Shaping a minibinder against a helical face of a Dps protein

The binder covers a mostly helical surface of a ferritin Dps family DNA-binding protein from Pseudomonadota, where charged and polar side chains lie beside a small hydrophobic patch. All structures and binding outcomes here are computed predictions, and none has been tested by experiment.

Target sequence: MTTANLLKPRPKEQPMDNGIEDQPRVELARAMSRALADSYMLSLKTQYCHWNVVGPLFYSLHQLTEAQYQDLFSAIDDLAERIRALGAVAPGSLQAFSKLSDIQEFIDRPSAEDMVRELAQDHETCARRMRLVVDAADAAGDVKTADILTERIGQHEENVWMLRAILTH

Starting minibinder, 79 residues: GILSKEEILDFLVNDLGQIDDEDDEEFFSNMFDAYDKDGNDELDGEEIEEFKERLLRYFPLMYPKEYPEYKKKLYKFVQ

Predicted complex (target, then binder):
């Protein structure tokens, strides 16, 4: 084997014999790809807020959104690697994420209030999708996917709390 | 009665608009094949009901906002 042969392989779908039936396994991987896309879109919106927010709550939002997008980046890796472990290829382009996600990009230059309100709503959107995937994972016996997403649901709901507390008037 | 693979894939493309690339077509084709026990590219009454139930579990998982409309269209299609 030459060195060139070591770099030729391409990622592909693979069969699995792990106790999850094939059809549910593939369906879970596709649903996880949408959860991944949501998380990626939300991470970008959270960074936008981190970079651009202004006003008397700047420091609080700057620090909060930094913690939140860093957590989202770590979660993105966990989600993508679970998709791989289920035998599927994870989506990995901006076009794919925009197509798969239910998260809407910011329109124009939203105010600090509008950014925080949208980010909180987006965390709820992520949590709602993840709940549906947890139910499907439980039904399929995919205990690890359910475990990962249960943790993510908790973090998304805590993030909603933090963001909406800032909006309290 | 009987639904062909081509009728089902056409429904998914033209009535629902969910097949928009080769990966989606392959996915739904494989889903169909799991219920087509004879391998003749047709589903009979029991197989149609099983396939319908699978789609009713799959659609809300993937398309939660669109699911009420998709459910209505699916019931009409399989009548």
């Amino acid at each position: 084997m030459t060195t060139a042969n070591l770099l030729k392989p391409r990622p592909k779908e693979q069969p699995m014999d792990n106790g999850i039936e094939d059809q549910p396994r593939v369906e879970l991987a596709r649903a996880m790809s949408r959860a991944l896309a949501d998380s990626y879109m939300l991470s970008l919106k959270t960074q936008y807020c981190h970079w651009n927010v202004v006003g008397p709550l700047f420091y609080s939002l700057h620090q909060l959104t930094e913690a939140q997008y860093q957590d989202l980046f770590s979660a993105i890796d966990d989600l993508a690697e679970r998709i791989r472990a289920l035998g599927a290829v994870a989506p990995g382009s901006l076009q794919a994420f925009s197509k798969l996600s239910d998260i809407q990009e910011f329109i124009d230059r939203p105010s600090a209030e509008d950014m925080v309100r949208e980010l909180a709503q987006d965390h709820e959107t992520c949590a709602r999708r993840m709940r549906l995937v947890v139910d499907a994972a439980d039904a399929a016996g995919d205990v690890k996917t359910a475990d990962i997403l249960t943790e993510r649901i908790g973090q998304h709901e805590e993030n909603v709390w933090m963001l909406r507390a800032i909006l309290t008037h | 009665g009987i639904l062909s693979k081509e009728e089902i894939l056409d429904f998914l493309v033209n009535d629902l608009g969910q097949i928009d690339d080769e990966d989606d077509e392959e996915f739904f084709s494989n889903m169909f094949d799991a219920y087509d026990k004879d391998g003749n590219d047709e589903l009979d009454g029991e197989e149609i009901e099983e396939f319908k139930e699978r789609l009713l579990r799959y659609f809300p998982l993937m398309y939660p906002k669109e699911y009420p409309e998709y459910k209505k269209k699916l019931y009409k299609f399989v009548q």

In the starting model, the binder's second and third helices lie against the target's Gln23 to Arg34 stretch, and the third also reaches Leu132, Val133 and Ala136. Mutations always refer to the binder. Each variant is compared with the parent sequence, meaning the best design so far.

The first variant combines Y58W and K65M. Tyr58, in the third helix, packs against target Glu27 and hydrogen bonds to target Arg30, while Lys65, in the fourth, grazes target Asp102. The predicted outcome is a large loss of binding, with no reliable placement on the target. The indole may be too bulky, but the two mutations cannot be separated.

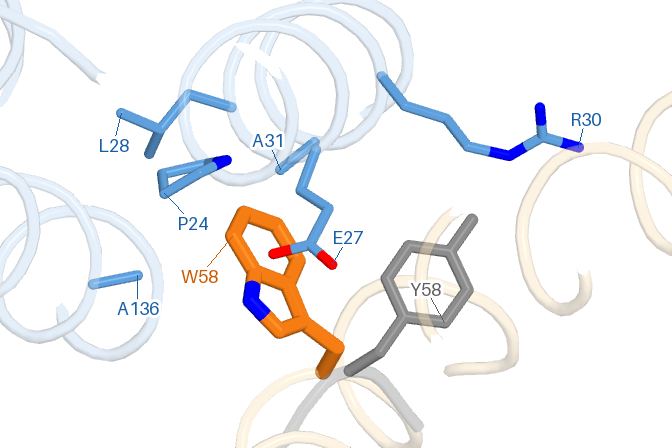
Y58W near target Glu27, Arg30 and Ala31, with the old side chain gray, the new one orange and target residues blue. Throughout, dashed lines are the polar contacts of just the one model drawn; a bond that most other predictions lack is treated as absent in the text.

Y58I changes the same tyrosine alone, again at its contact with target Glu27 and Arg30. With it in place, predicted binding is much weaker than for the parent sequence, and the model settles on no clear pose. A branched aliphatic side chain probably cannot replace a flat ring against these long target side chains.

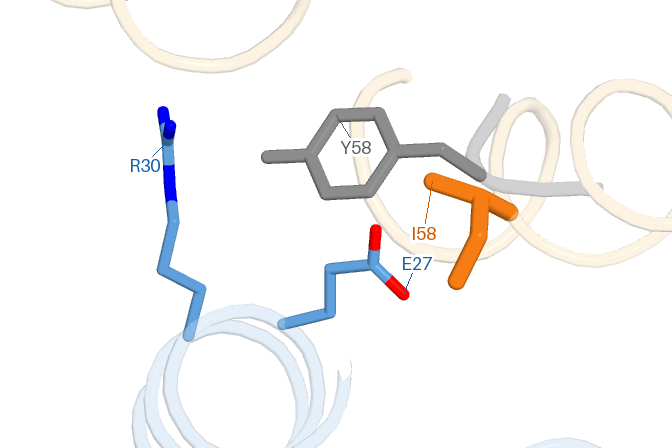
Y58I beside target Glu27 and Arg30.

K65N shortens the lysine that grazes target Asp102. It yields a binder predicted to grip more firmly, and becomes the parent sequence. Asn65 makes no lasting contact with the target, so the interface offers no direct explanation for the gain.

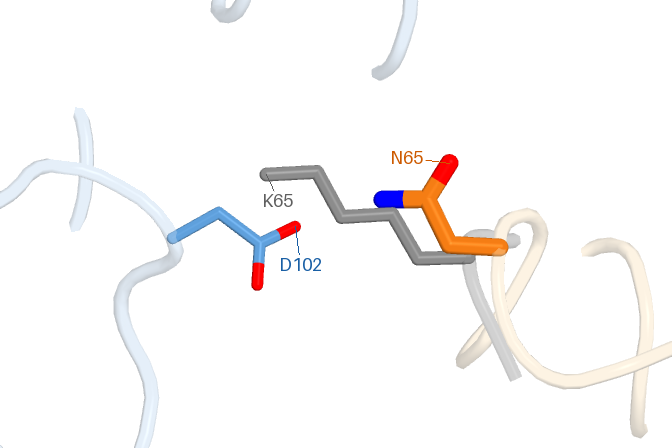
K65N near target Asp102.

The next variant carries R54A, L61T, M62F and P64K. Arg54 forms a salt bridge with target Glu27, and Leu61 rests on the hydrophobic patch of Ala31, Leu132, Val133 and Ala136. Met62 lies against target Arg30, Ala31 and Arg34, and Pro64 against Leu132. Together the mutations push predicted binding sharply downward, leaving no credible complex. Losing both a charge pair and hydrophobic packing is a plausible cause.

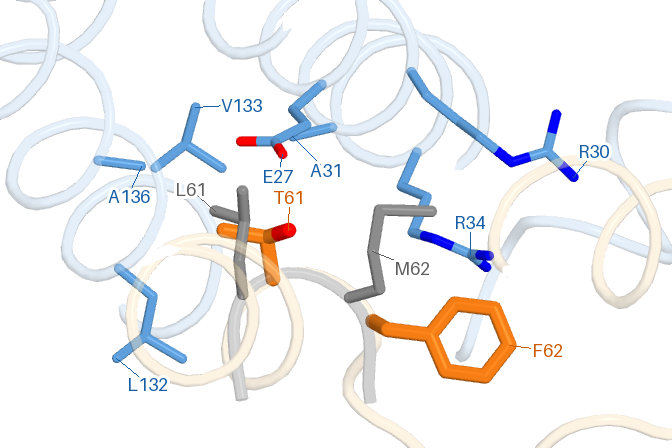
L61T and M62F among target Arg30, Ala31, Arg34 and Leu132.

F27Y and L61V alter the second-helix phenylalanine that covers target Val26, Glu27 and Arg30, and the leucine on the hydrophobic patch. The computed outcome is a large loss of binding, and the binder's position becomes uncertain. Valine may be too short to fill the patch, or the added hydroxyl may be poorly accommodated.

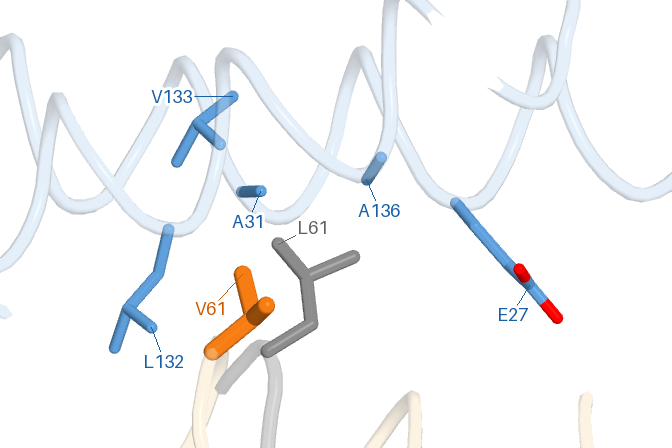
L61V facing target Ala31, Leu132, Val133 and Ala136.

N30D, A34R, P60K and Y63W are made together. The binder's Asn30 and Ala34 have no steady target contacts, Pro60 brushes target Leu132, and the loop residue Tyr63 packs and hydrogen bonds against target Arg34. With these in place, predicted binding is stronger, and all four are carried forward.

The binder's new Asp30 hydrogen bonds to target Gln23, and its new Arg34 packs against that glutamine. Lys60 still only brushes Leu132, and Trp63 keeps the packing on target Arg34 without the hydrogen bond. Backbone hydrogen bonds also appear from the binder's Asp23 to target Arg30 and from its Phe27 to target Gln23, although Met31 loosens from that glutamine. Fuller engagement of Gln23 may explain the gain, but no single mutation can be credited.

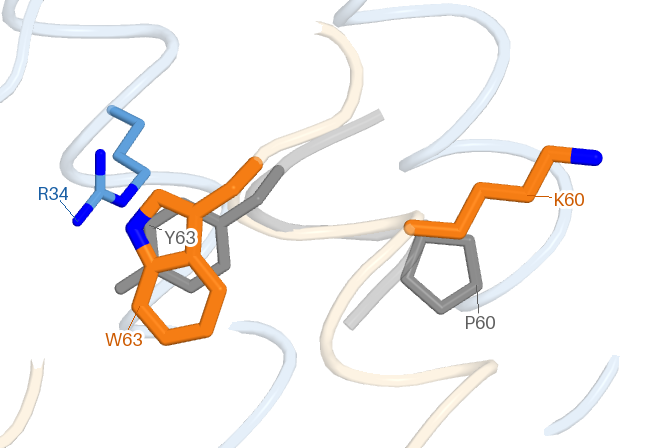
Y63W and P60K, shown with target Arg34.

Y58F and W63M change the tyrosine on target Glu27 and Arg30 and the tryptophan on target Arg34. They yield a binder expected to grip far less firmly. Phe58 and Met63 still pack on Glu27 and Arg34 respectively, but hydrogen bonds are lost from position 58 to target Arg30 and from the binder's Asp30 to target Gln23. Those losses or the smaller side chain at 63 could contribute.

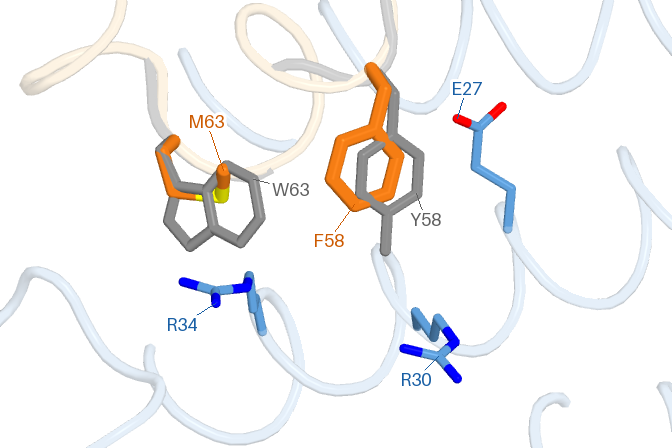
Y58F and W63M with target Glu27, Arg30 and Arg34.

Another variant combines R34Q, K60V, L61T and M62D. The binder's Arg34 packs on target Gln23 and Lys60 skims Leu132, while Leu61 and Met62 cover the hydrophobic patch and the neighbouring target arginines. The set drives predicted binding steeply downward, and no dependable pose emerges. Threonine and aspartate probably make poor substitutes where nonpolar side chains were packed, even with arginines nearby.

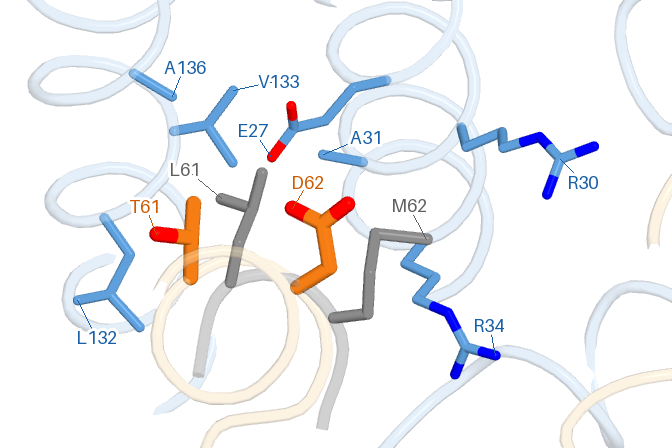
L61T and M62D near target Arg30, Ala31, Arg34 and Leu132.

D20Y, F27H, R54Q and L61N replace the residues that form salt bridges with target Lys99 and Glu27, along with the phenylalanine over Val26 and the leucine on the patch. The predicted outcome is a severe loss of binding, without a well-defined complex. Charge pairing and nonpolar packing are removed together, so either may be responsible.

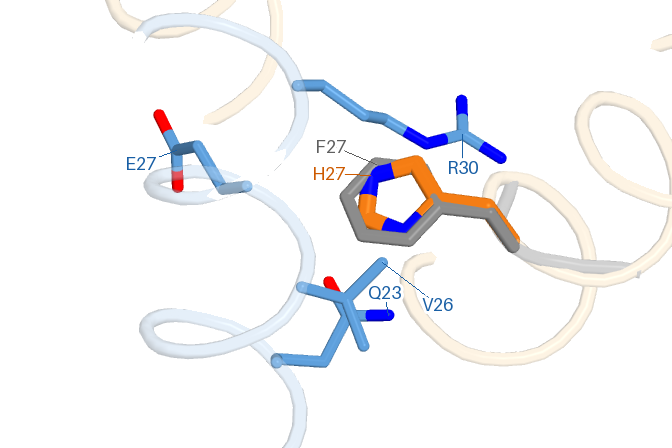
F27H beside target Gln23, Val26, Glu27 and Arg30.

F27I and L61F return to the ring spanning target Gln23 to Arg30 and the leucine on the patch. With both in place, computed binding is much weaker, and the binder cannot be placed with confidence. Since both replacements are hydrophobic, shape appears to matter at one or both sites.

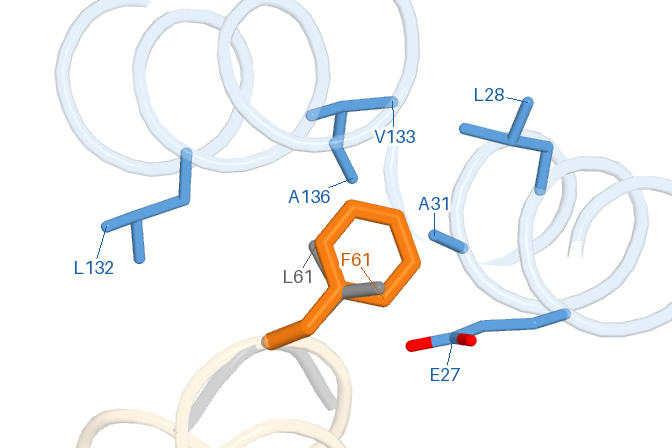
L61F facing target Ala31, Leu132, Val133 and Ala136.

M31Q, Y58R, M62K and N65Y change the residues lightly touching target Gln23 and Asp102, plus the tyrosine and methionine that meet target Arg30. They yield a binder predicted to grip far less firmly, with no convincing pose. Positive charges at 58 and 62 could be repelled by target Arg30 and Arg34.

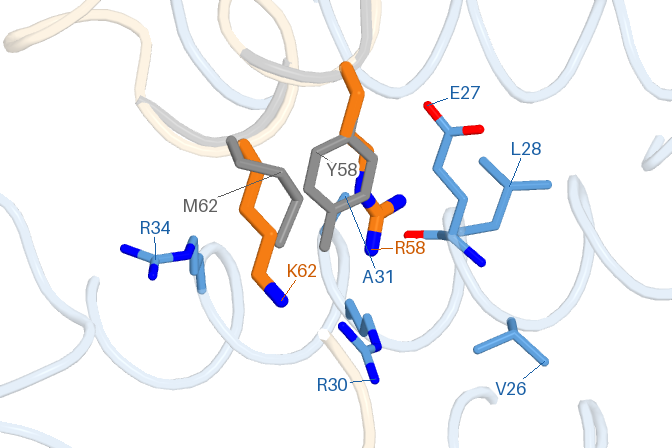
M62K and Y58R near target Glu27, Arg30 and Arg34.

M31F and Y58F replace the methionine that skims target Gln23 and the tyrosine on target Glu27 and Arg30. The pair pushes predicted binding upward and enters the parent sequence. Phe58 packs on both Glu27 and Arg30, while Phe31 only lightly touches Gln23 and Glu27. The binder's Tyr35 now hydrogen bonds to target Gln23 and, with Arg54, packs against it, as Phe27 withdraws from Gln23 and Glu27.

The hydroxyl at 58 is therefore dispensable in this setting. The earlier loss with Y58F may have come from W63M, or Phe31 may compensate here by repacking the second helix.

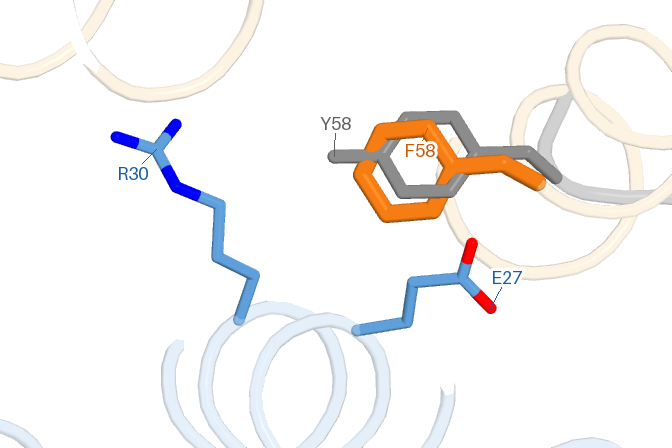
Y58F against target Glu27 and Arg30.

D24E, R54Q, M62W and W63E come next. Asp24 and Arg54 form salt bridges with target Arg30 and Glu27, Met62 packs on target Arg30, Ala31 and Arg34, and Trp63 now only grazes that last arginine. The modelled outcome is a large loss of binding.

Glu24 turns to target Lys99, Gln54 loses the charge pair, and Phe58 leaves target Arg30. Yet Trp62 reaches target Leu100, Glu63 pairs with target Arg34, and the binder's Asp21, Asp23 and Arg57 gain salt bridges. The contacts do not readily explain the loss, and they show that added salt bridges need not improve a prediction.

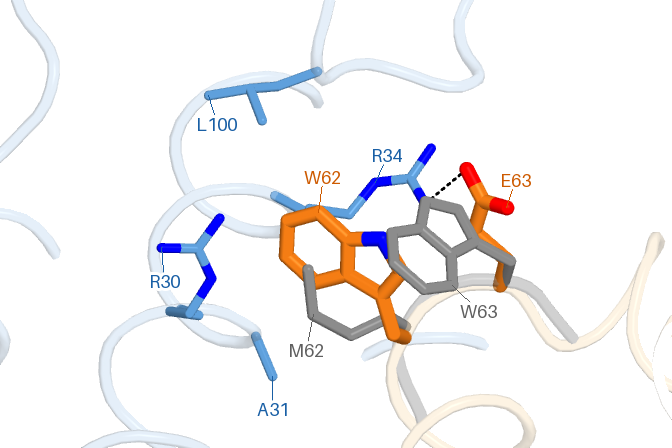
M62W and W63E with target Arg30, Ala31, Arg34 and Leu100.

E50K reverses a charge in the third helix, at a position with no steady target contact. With it in place, predicted binding is about the same, and the parent sequence is retained. Lys50 also stays clear of the target, which probably explains the tolerance, although the binder's Arg34 picks up a contact with target Asp22.

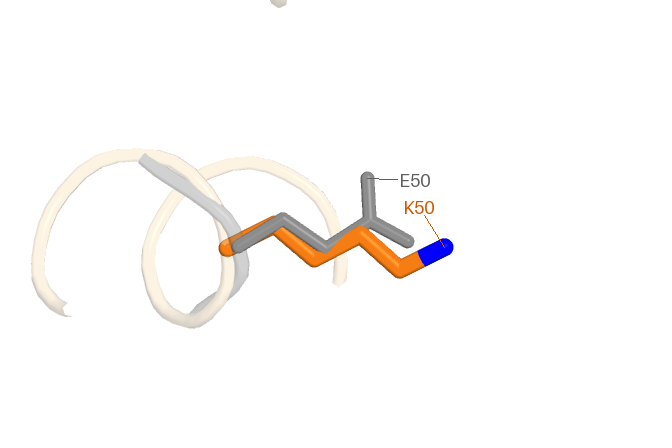
E50K, with no target residue close enough to be drawn.

F77I changes a fourth-helix residue that likewise makes no lasting target contact. It yields a binder expected to grip about as firmly, and is not carried forward. Ile77 remains away from the interface, and slightly closer packing of the binder's Phe31 on target Glu27 brings no evident benefit.

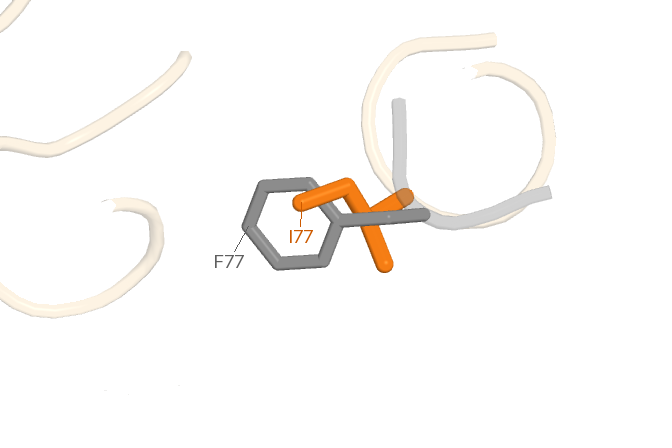
F77I, with no target residue near enough to be shown.

The best design overall carries N30D, M31F, A34R, Y58F, P60K, Y63W and K65N. Its interface is confidently modelled, and its predicted binding is far better than that of the starting design.

Final sequence: GILSKEEILDFLVNDLGQIDDEDDEEFFSDFFDRYDKDGNDELDGEEIEEFKERLLRFFKLMWPNEYPEYKKKLYKFVQ

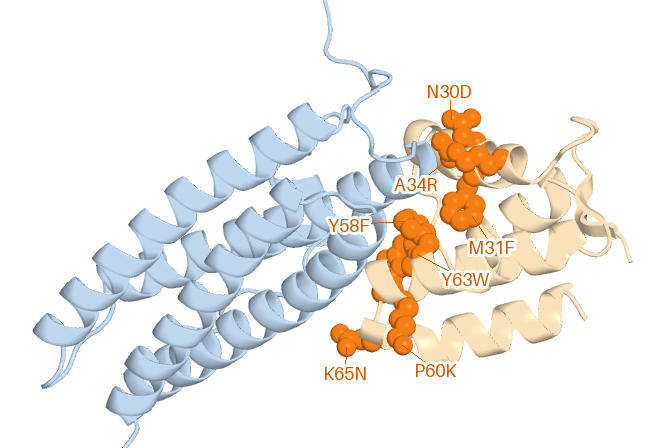
The final complex, with the target pale blue, the binder pale orange and the side chains that differ from the start as orange spheres.

On this target, the predictions favor a binder with a nonpolar centre and matched charges around it. Leu61 covers the target's Ala31, Leu132, Val133 and Ala136, with Pro64 alongside. Met62 lies against target Arg30, Ala31 and Arg34, and Phe27 covers Val26 and Arg30. Every variant altering 27, 61 or 62 fares far worse, though none alters them singly. Position 58 appears to need a phenylalanine or tyrosine ring against target Glu27 and Arg30. Around this centre, the favored design pairs an acidic residue at 24 with target Arg30 and a basic residue at 54 with target Glu27, and engages target Gln23 through its own Arg34 and Tyr35.

The predictions argue against isoleucine at 58 and, less directly, against tryptophan there, polar or reshaped side chains at 27 and 61, charges at 62, and positive charge facing the target's arginines. Positions 50 and 77 tolerate the mutations tried but offer no predicted gain.